# Editing a nanobody against rice ACBP4

The target is the ACB domain of acyl-CoA-binding domain-containing protein 4 from Oryza sativa subsp. japonica.

Target sequence: LDEEFSAASAFVAASAASGTSVPEQAQLQLYGLYKIATEGPCTAPQPSALKLKARAKWNAWHKLGAMPTEEAMQKYITVVDELFPNWSM

Starting nanobody, numbered sequentially along the chain: QVQLQESGGGLVQAGGSLRLSCAASGSISSHNSMGWYRQAPGKEREFVAAILSDGFIAYADSVKGRFTISRDNAKNTVYLQMNSLKPEDTAVYYCAVIRVFDDDYDYWGQGTQVTVSS

In silico complex, binder last:
């Protein structure tokens, strides 16, 4: 699981660097799952609503609550499979 | 290669209403984060309202309860319903596509003038 998650997150990072377009809603979902998988539940203070970009990212992480790390890794991989069906080939 | 076209501006008496529209076109995916900013003469551009791709909505304190942002995702169009308008709301209103994961560049429209007479 950890190995698959690491491979999926590396693929996402490489796709972003190559300019591959991913819908922002999917980017937010991956961000939140990545933060749970790597840092656990959100303990960061809520940014001001006027700091729109920071607040969007915080919301994506915070809304996942106390999701277990292993669940977050699996869901992350599932989203990557949906976005990039052949990513692991 | 995103283009934004604002419409719906004009002259209105205090207490009146206007509805602004902004259509996004070009190399853009659906369900974008979009918002409205405004700039009055002699002032810096200020935030008015935004609706993010995940549905989060924010308003500046000065417009809460009077302005409502909404979106038609099928048309890549954002709306700003402005009620109970005050002379202080007079400004050029700019539409923006807000890019949460790209620090380099938001996309901006050319602006539409809103003038509220007393």

All structures and outcomes here are computed predictions, and none has been confirmed by experiment.

## CDR3 and CDR2 against the target's helices

Round 1. The binder's V100, in CDR3, nestles against the target's E24, K53, A56 and K57, and its backbone hydrogen-bonds to E24. Where does V100I stand relative to the working design, for now the starting nanobody?

Result: About level in predicted binding, so V100 stays. Isoleucine keeps those contacts and also reaches the target's L28. The site seems to accept a slightly larger branched hydrocarbon without rewarding it.

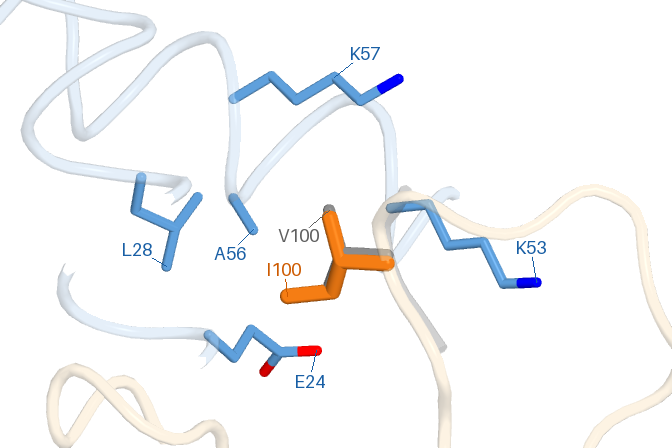
V100I beside the target's E24, L28, K53, A56 and K57, with the old side chain gray, the new one orange and target residues blue. These views use one predicted model apiece and draw its polar contacts as dashes; only those that persist from model to model count as bonds in the text.

Round 2. The binder's F56, in CDR2, rests against the target's R55. Do F56L and V100T together make a better, worse or equivalent binder?

Result: A worse binder, by prediction, with no reliable placement on the target. Threonine brings a hydroxyl into valine's nonpolar contacts and leucine removes an aromatic face; either could be responsible.

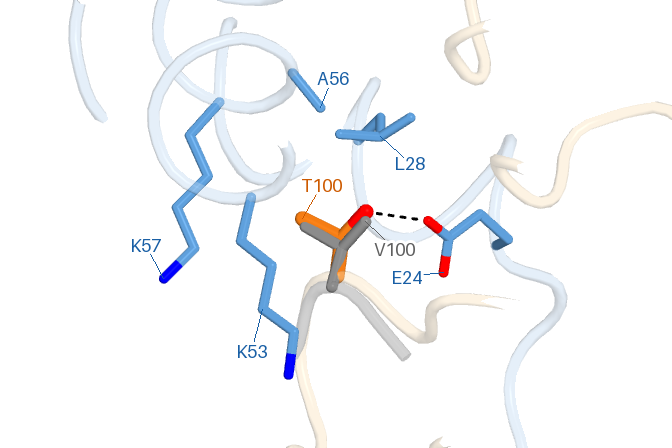
V100T with the target's E24, L28, K53, A56 and K57.

Round 3. The binder's S53, in CDR2, touches and hydrogen-bonds to the target's E24, which V100 also meets. Does S53H with V100W disrupt association?

Result: Yes, predicted association is severely disrupted, and the binder's position becomes uncertain. Both edits put rings where small residues sat, so crowding is plausible.

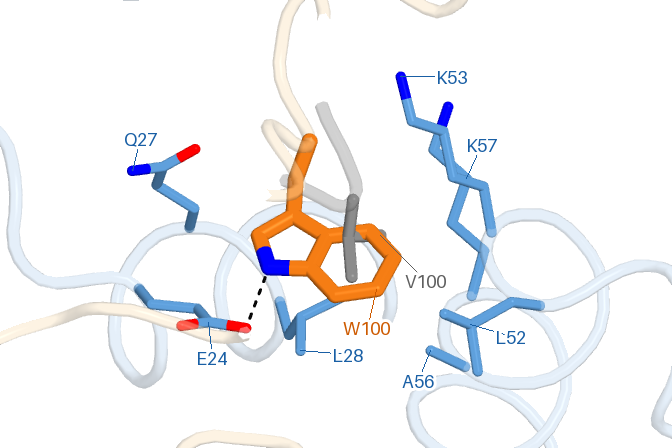
V100W among target residues including E24, L28, K53, A56 and K57.

Round 4. The binder's D54, in CDR2, leans on the target's L28, near V100's site. With D54Y and V100R, is binding stronger or weaker?

Result: Much weaker in the model, which finds no convincing arrangement. Arginine would bring length and positive charge close to the target's K53 and K57, though the tyrosine may contribute too.

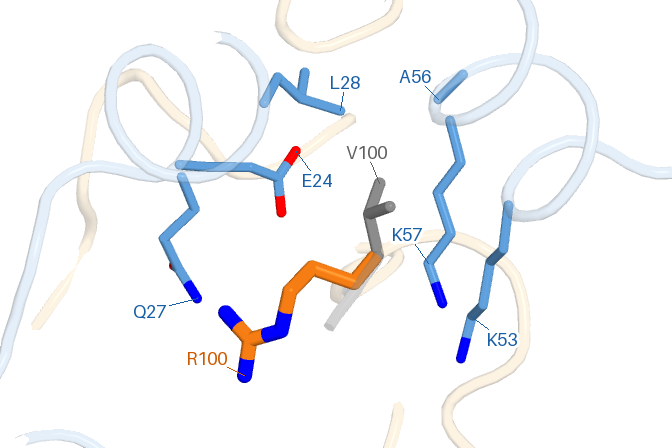
V100R laid onto the earlier design's pose, near the target's E24, L28, K53 and K57.

Round 5. The binder's V100 lies between the target's acidic E24 and basic K53 and K57. What would you expect from V100E alone?

Result: Expect much weaker binding, with no dependable pose. The lysines might look like partners for glutamate, but valine probably uses their hydrocarbon stems. A carboxylate here would be partly buried and close to E24.

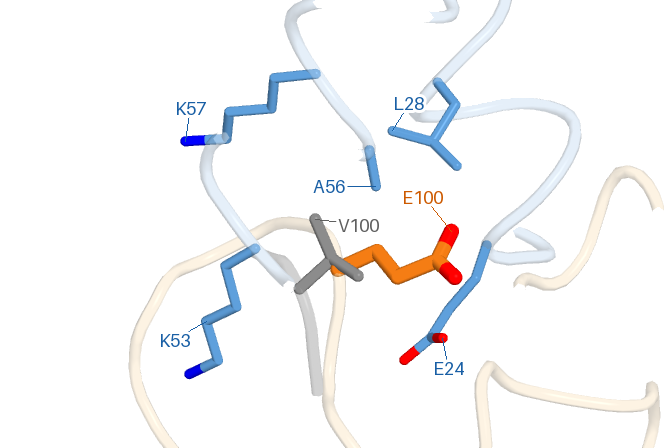
V100E with the target's E24, K53, A56 and K57.

Round 6. The binder's Y59, in CDR2, only grazes the target's L50. What does Y59S do to target engagement?

Result: Probably little, and the edit is not kept. Serine grazes L50 as well, suggesting that the ring contributes little to this interface.

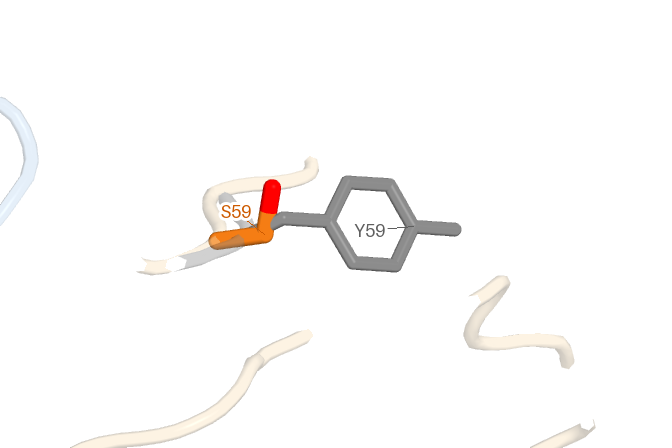
Y59S, with no target residue close enough to be drawn.

Round 7. The binder's S53 hydrogen-bonds to the target's E24. Where does S53D stand against the working design?

Result: Behind it in predicted binding, and not placed with confidence. Aspartate is small, but it likely trades a hydrogen-bond donor for a charge that repels E24.

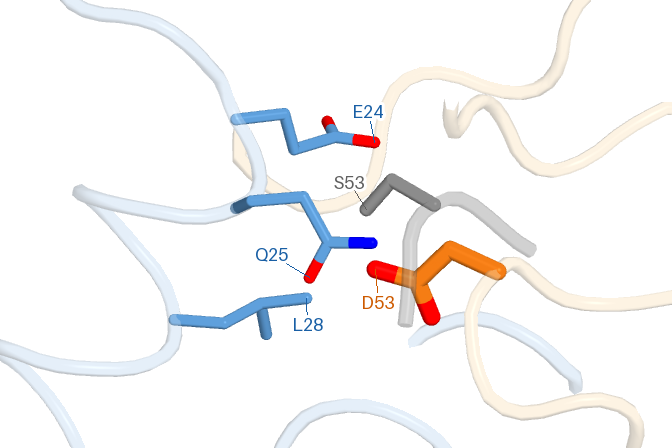
S53D beside the target's E24, Q25 and L28.

## Along CDR3 and its neighboring loops

Round 8. In the binder's CDR3, I98 lies against the target's K53, and the backbone of R99 hydrogen-bonds to that lysine. Is I98D with R99Y better, worse or equivalent?

Result: Far worse, as computed, with no settled binding position. Aspartate may be a poor substitute for nonpolar contact with the lysine's stem, but its effect cannot be separated from tyrosine's.

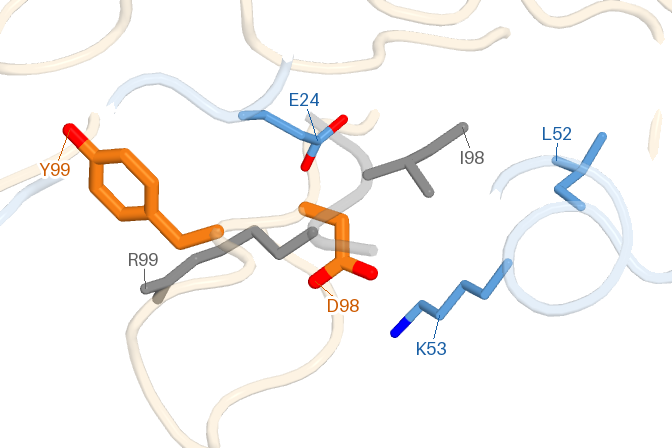
I98D and R99Y laid onto the earlier design's pose, near the target's E24, L52 and K53.

Round 9. The binder's F101, in CDR3, sits among the target's Q27, L28, Y31 and K57. Does F101Y disrupt association?

Result: Yes, drastically in the prediction, and the pose becomes unreliable. Only a hydroxyl has been added, which suggests a snug pocket with no room or hydrogen-bond partner for it.

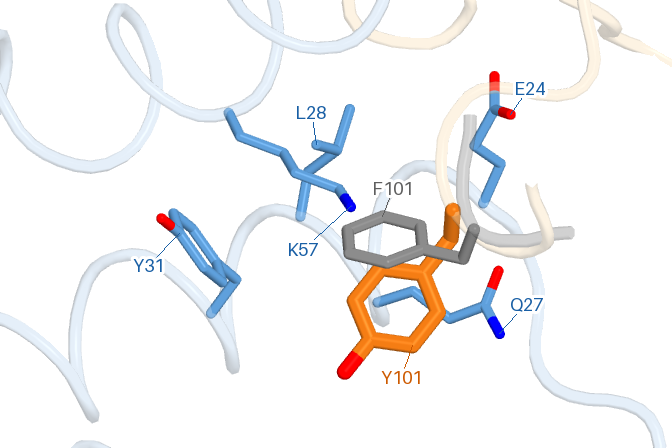
F101Y with the target's Q27, L28, Y31 and K57.

Round 10. The binder's S33, in CDR1, hydrogen-bonds to the target's E24, as does V100's backbone. Is binding stronger or weaker with S33R and V100Y?

Result: Predicted to be much weaker, with no trustworthy docking. Arginine could pair with E24 in principle, but either large newcomer may overfill this region.

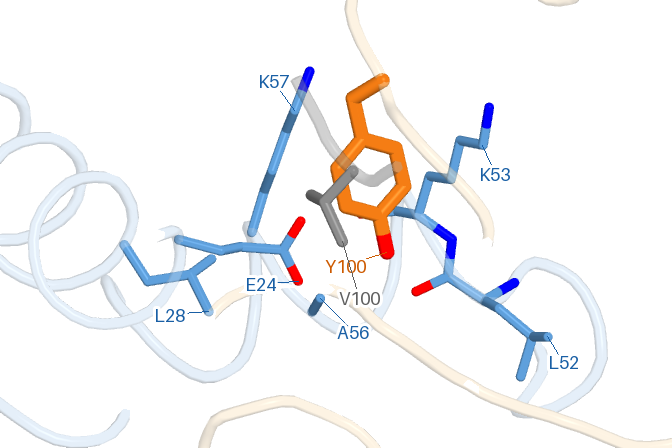
V100Y laid onto the earlier design's pose, near the target's E24, L28, K53 and K57.

Round 11. The binder's R99 engages the target's K53 through a backbone hydrogen bond. What would you expect from R99V?

Result: Expect stronger binding; R99V enters the working design. Valine keeps the same bond, so its contacts do not explain the gain. It may steady the extended backbone or remove positive charge near the target's lysines.

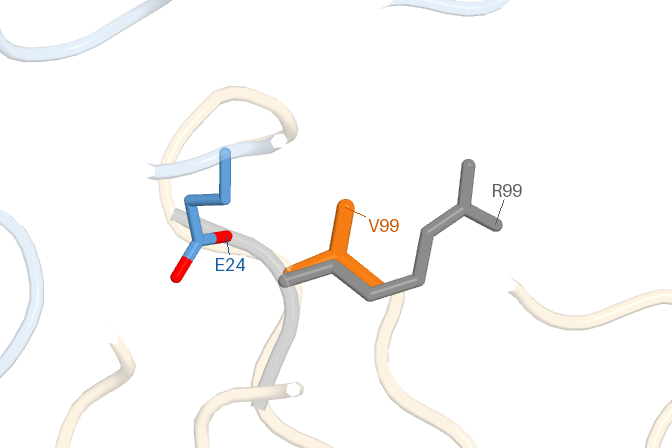
R99V with the target's E24.

Round 12. The binder's D54 now has no consistent target contact, while D103, in CDR3, brushes the target's K53 and K57. How do D54S and D103W affect engagement?

Result: Engagement is probably far weaker, and the model cannot place the binder reliably. Such faint contacts explain little. Losing negative charge near a basic patch, or adding tryptophan's bulk, may matter.

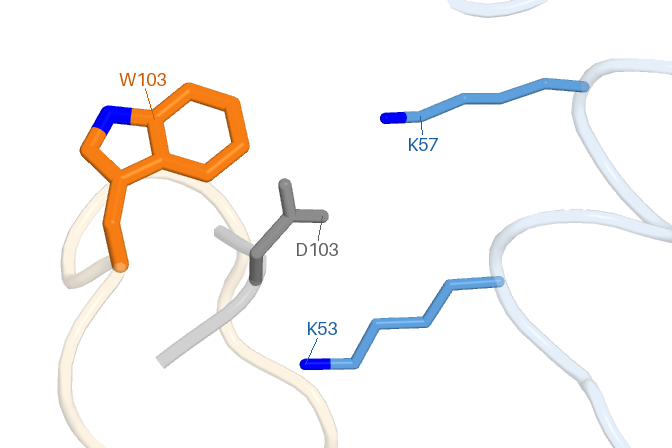
D103W laid onto the earlier design's pose, beside the target's K53 and K57.

Round 13. The binder's S53 now hydrogen-bonds to the target's E24 and, through a backbone bond, to Q25. D102, in CDR3, makes a backbone hydrogen bond with the target's K53. Where does S53G with D102M stand?

Result: Far behind the working design in predicted binding. Methionine preserves the K53 bond, while glycine merely skims Q25. The missing serine bonds are a likely cause, although D102M also removes a charge.

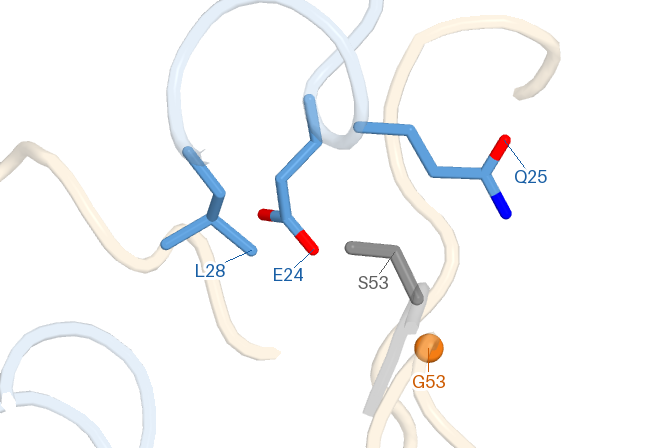
S53G with the target's E24, Q25 and L28.

## CDR1, CDR2 and the patch around K53

Round 14. The binder's S29, in CDR1, has no lasting contact with the target. Is S29H better, worse or equivalent?

Result: A better predicted binder, and H29 joins V99 in the working design. Histidine settles against the target's S21, V22 and P23 and hydrogen-bonds to S21, including its backbone. The polar ring apparently reaches a loop that serine could not.

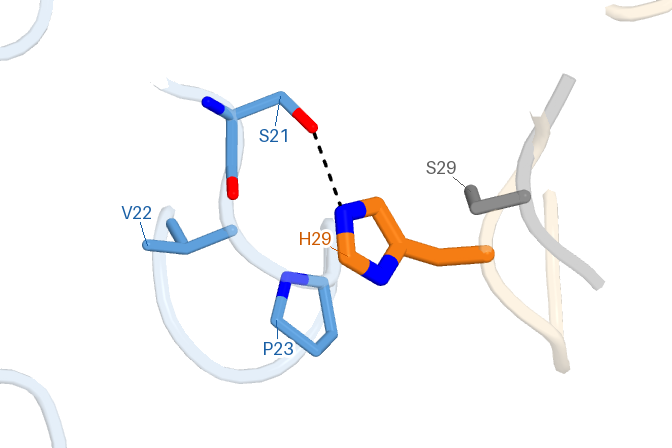
S29H beside the target's S21, V22 and P23.

Round 15. The binder's F56 now touches the target's A49 and R55, and D103 lightly meets K53 and K57. Does F56L with D103E disrupt association?

Result: Yes, predicted association suffers greatly. Leucine keeps only R55, and glutamate only brushes K53. The binder's H29 also stops resting on the target's S21 and V22, and its H31 leaves Q25, suggesting that the whole binder shifts.

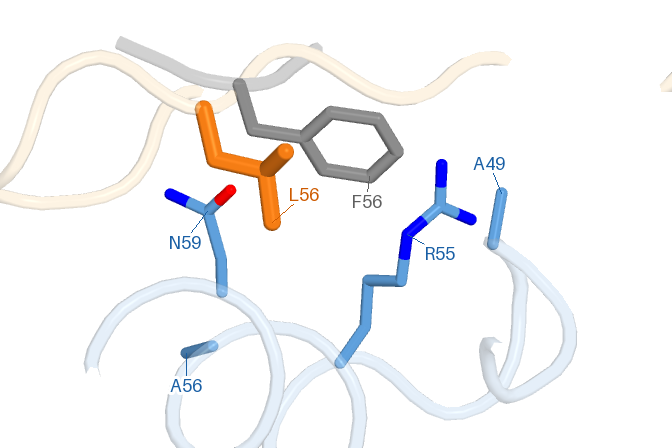
F56L with the target's A49, R55, A56 and N59.

Round 16. The binder's V100 contacts the target's E24, A56 and K57, while Y105, in CDR3, just reaches K53. With V100S and Y105T, is binding stronger or weaker?

Result: Much weaker by prediction, with no clear pose. Serine probably leaves valine's site underfilled and too polar, though Y105T may share the blame.

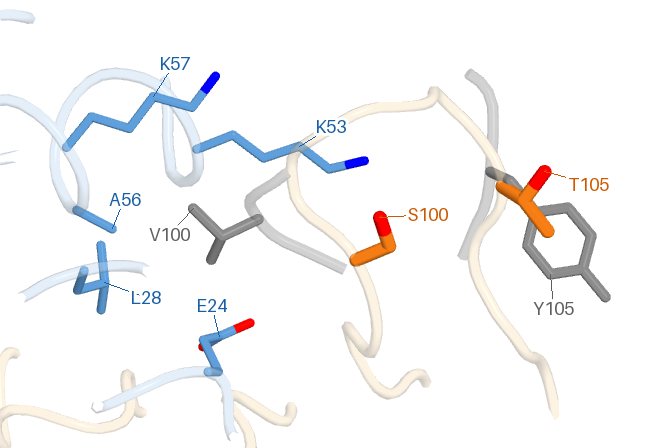
V100S and Y105T laid onto the earlier design's pose, near the target's E24, K53, A56 and K57.

Round 17. The binder's S53 still hydrogen-bonds to the target's E24. What would you expect from S53R?

Result: Expect far weaker binding, with the placement in doubt. Neither charge has suited this position, which suggests that serine's short hydroxyl fits where a long arginine cannot, despite its attraction to E24.

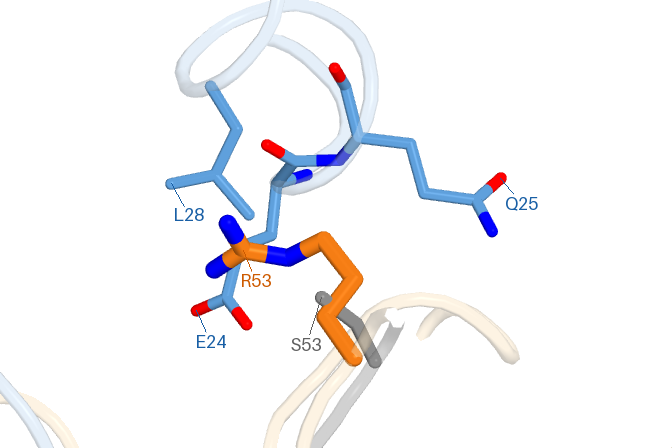
S53R laid onto the earlier design's pose, beside the target's E24, Q25 and L28.

Round 18. The binder's F56 touches the target's A49 and R55, and D106, in CDR3, forms a salt bridge with K53. How do F56E and D106N affect engagement?

Result: Engagement is probably stronger, and both edits are kept. E56 lies along the target's R55, forms a salt bridge with it and hydrogen-bonds to N59, while N106 holds K53 by a hydrogen bond.

Elsewhere, the binder's S33 and Y105 gain backbone hydrogen bonds with E24 and K53 respectively, while V100 loses its bond to E24 and H31 leaves Q25. The new charge pair is an appealing explanation, but neither edit is tested alone.

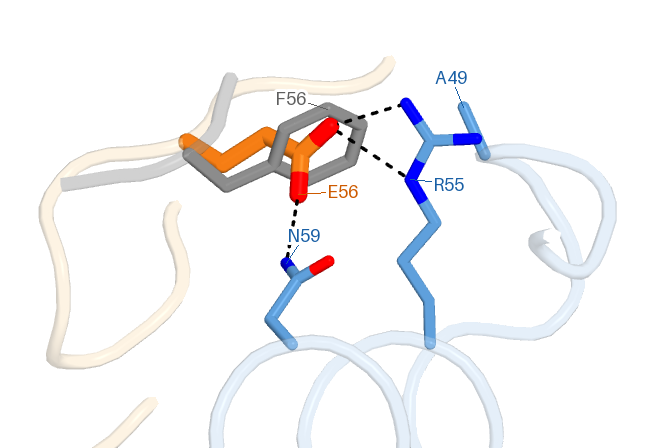
F56E with the target's A49, R55 and N59.

Round 19. The binder's H29 rests on the target's S21, V22 and P23 and hydrogen-bonds to S21. Where does H29S stand against the working design?

Result: Far behind in predicted binding, so H29 stays. Serine touches P23 and hydrogen-bonds to Q25 but loses S21 and V22. The binder's V100 regains its backbone bond to E24, while S53 loses hold of that residue. As in round 14, histidine's reach appears to matter.

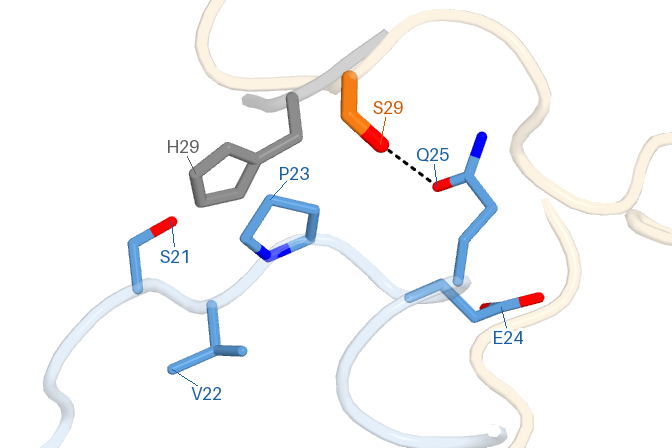
H29S with the target's S21, V22, P23, E24 and Q25.

## What this target wants

The best design comes from round 18 and carries S29H, F56E, R99V and D106N. Its interface is modelled with confidence, and its predicted binding is far better than the starting nanobody's.

Final sequence: QVQLQESGGGLVQAGGSLRLSCAASGSIHSHNSMGWYRQAPGKEREFVAAILSDGEIAYADSVKGRFTISRDNAKNTVYLQMNSLKPEDTAVYYCAVIVVFDDDYNYWGQGTQVTVSS

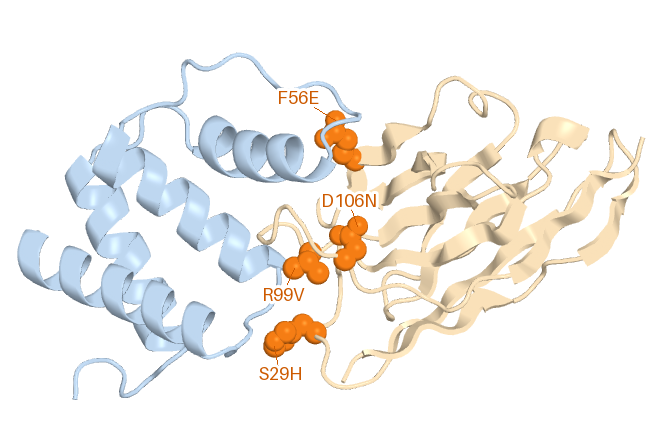
The final complex, with the target pale blue, the binder pale orange and side chains that differ from the start as orange spheres.

The predictions favor a close-fitting nonpolar center in the binder's CDR3: valine or isoleucine at 100, and phenylalanine at 101 against the target's Q27, L28, Y31 and K57. Valine is preferred to arginine at 99. The target's K53 is held by the binder's I98, by N106 and by backbone bonds involving 99, 102 and 105. The binder's F47, A50 and L52, never edited, cover the target's L50, L52 and A56.

Around that center, the predictions favor well-placed polar groups on the binder: small serines at 33 and 53 for the target's E24, histidine at 29 for the S21 to P23 loop, and glutamate at 56 for R55 and N59, tested only alongside N106.

They argue against glutamate at 100, tyrosine at 101 and either aspartate or arginine at 53. Bulky or polar residues at 100 and leucine at 56 also fare poorly, though only in paired edits. A nearby opposite charge is not enough on this target: the side chain also seems to need the right size and shape for its site.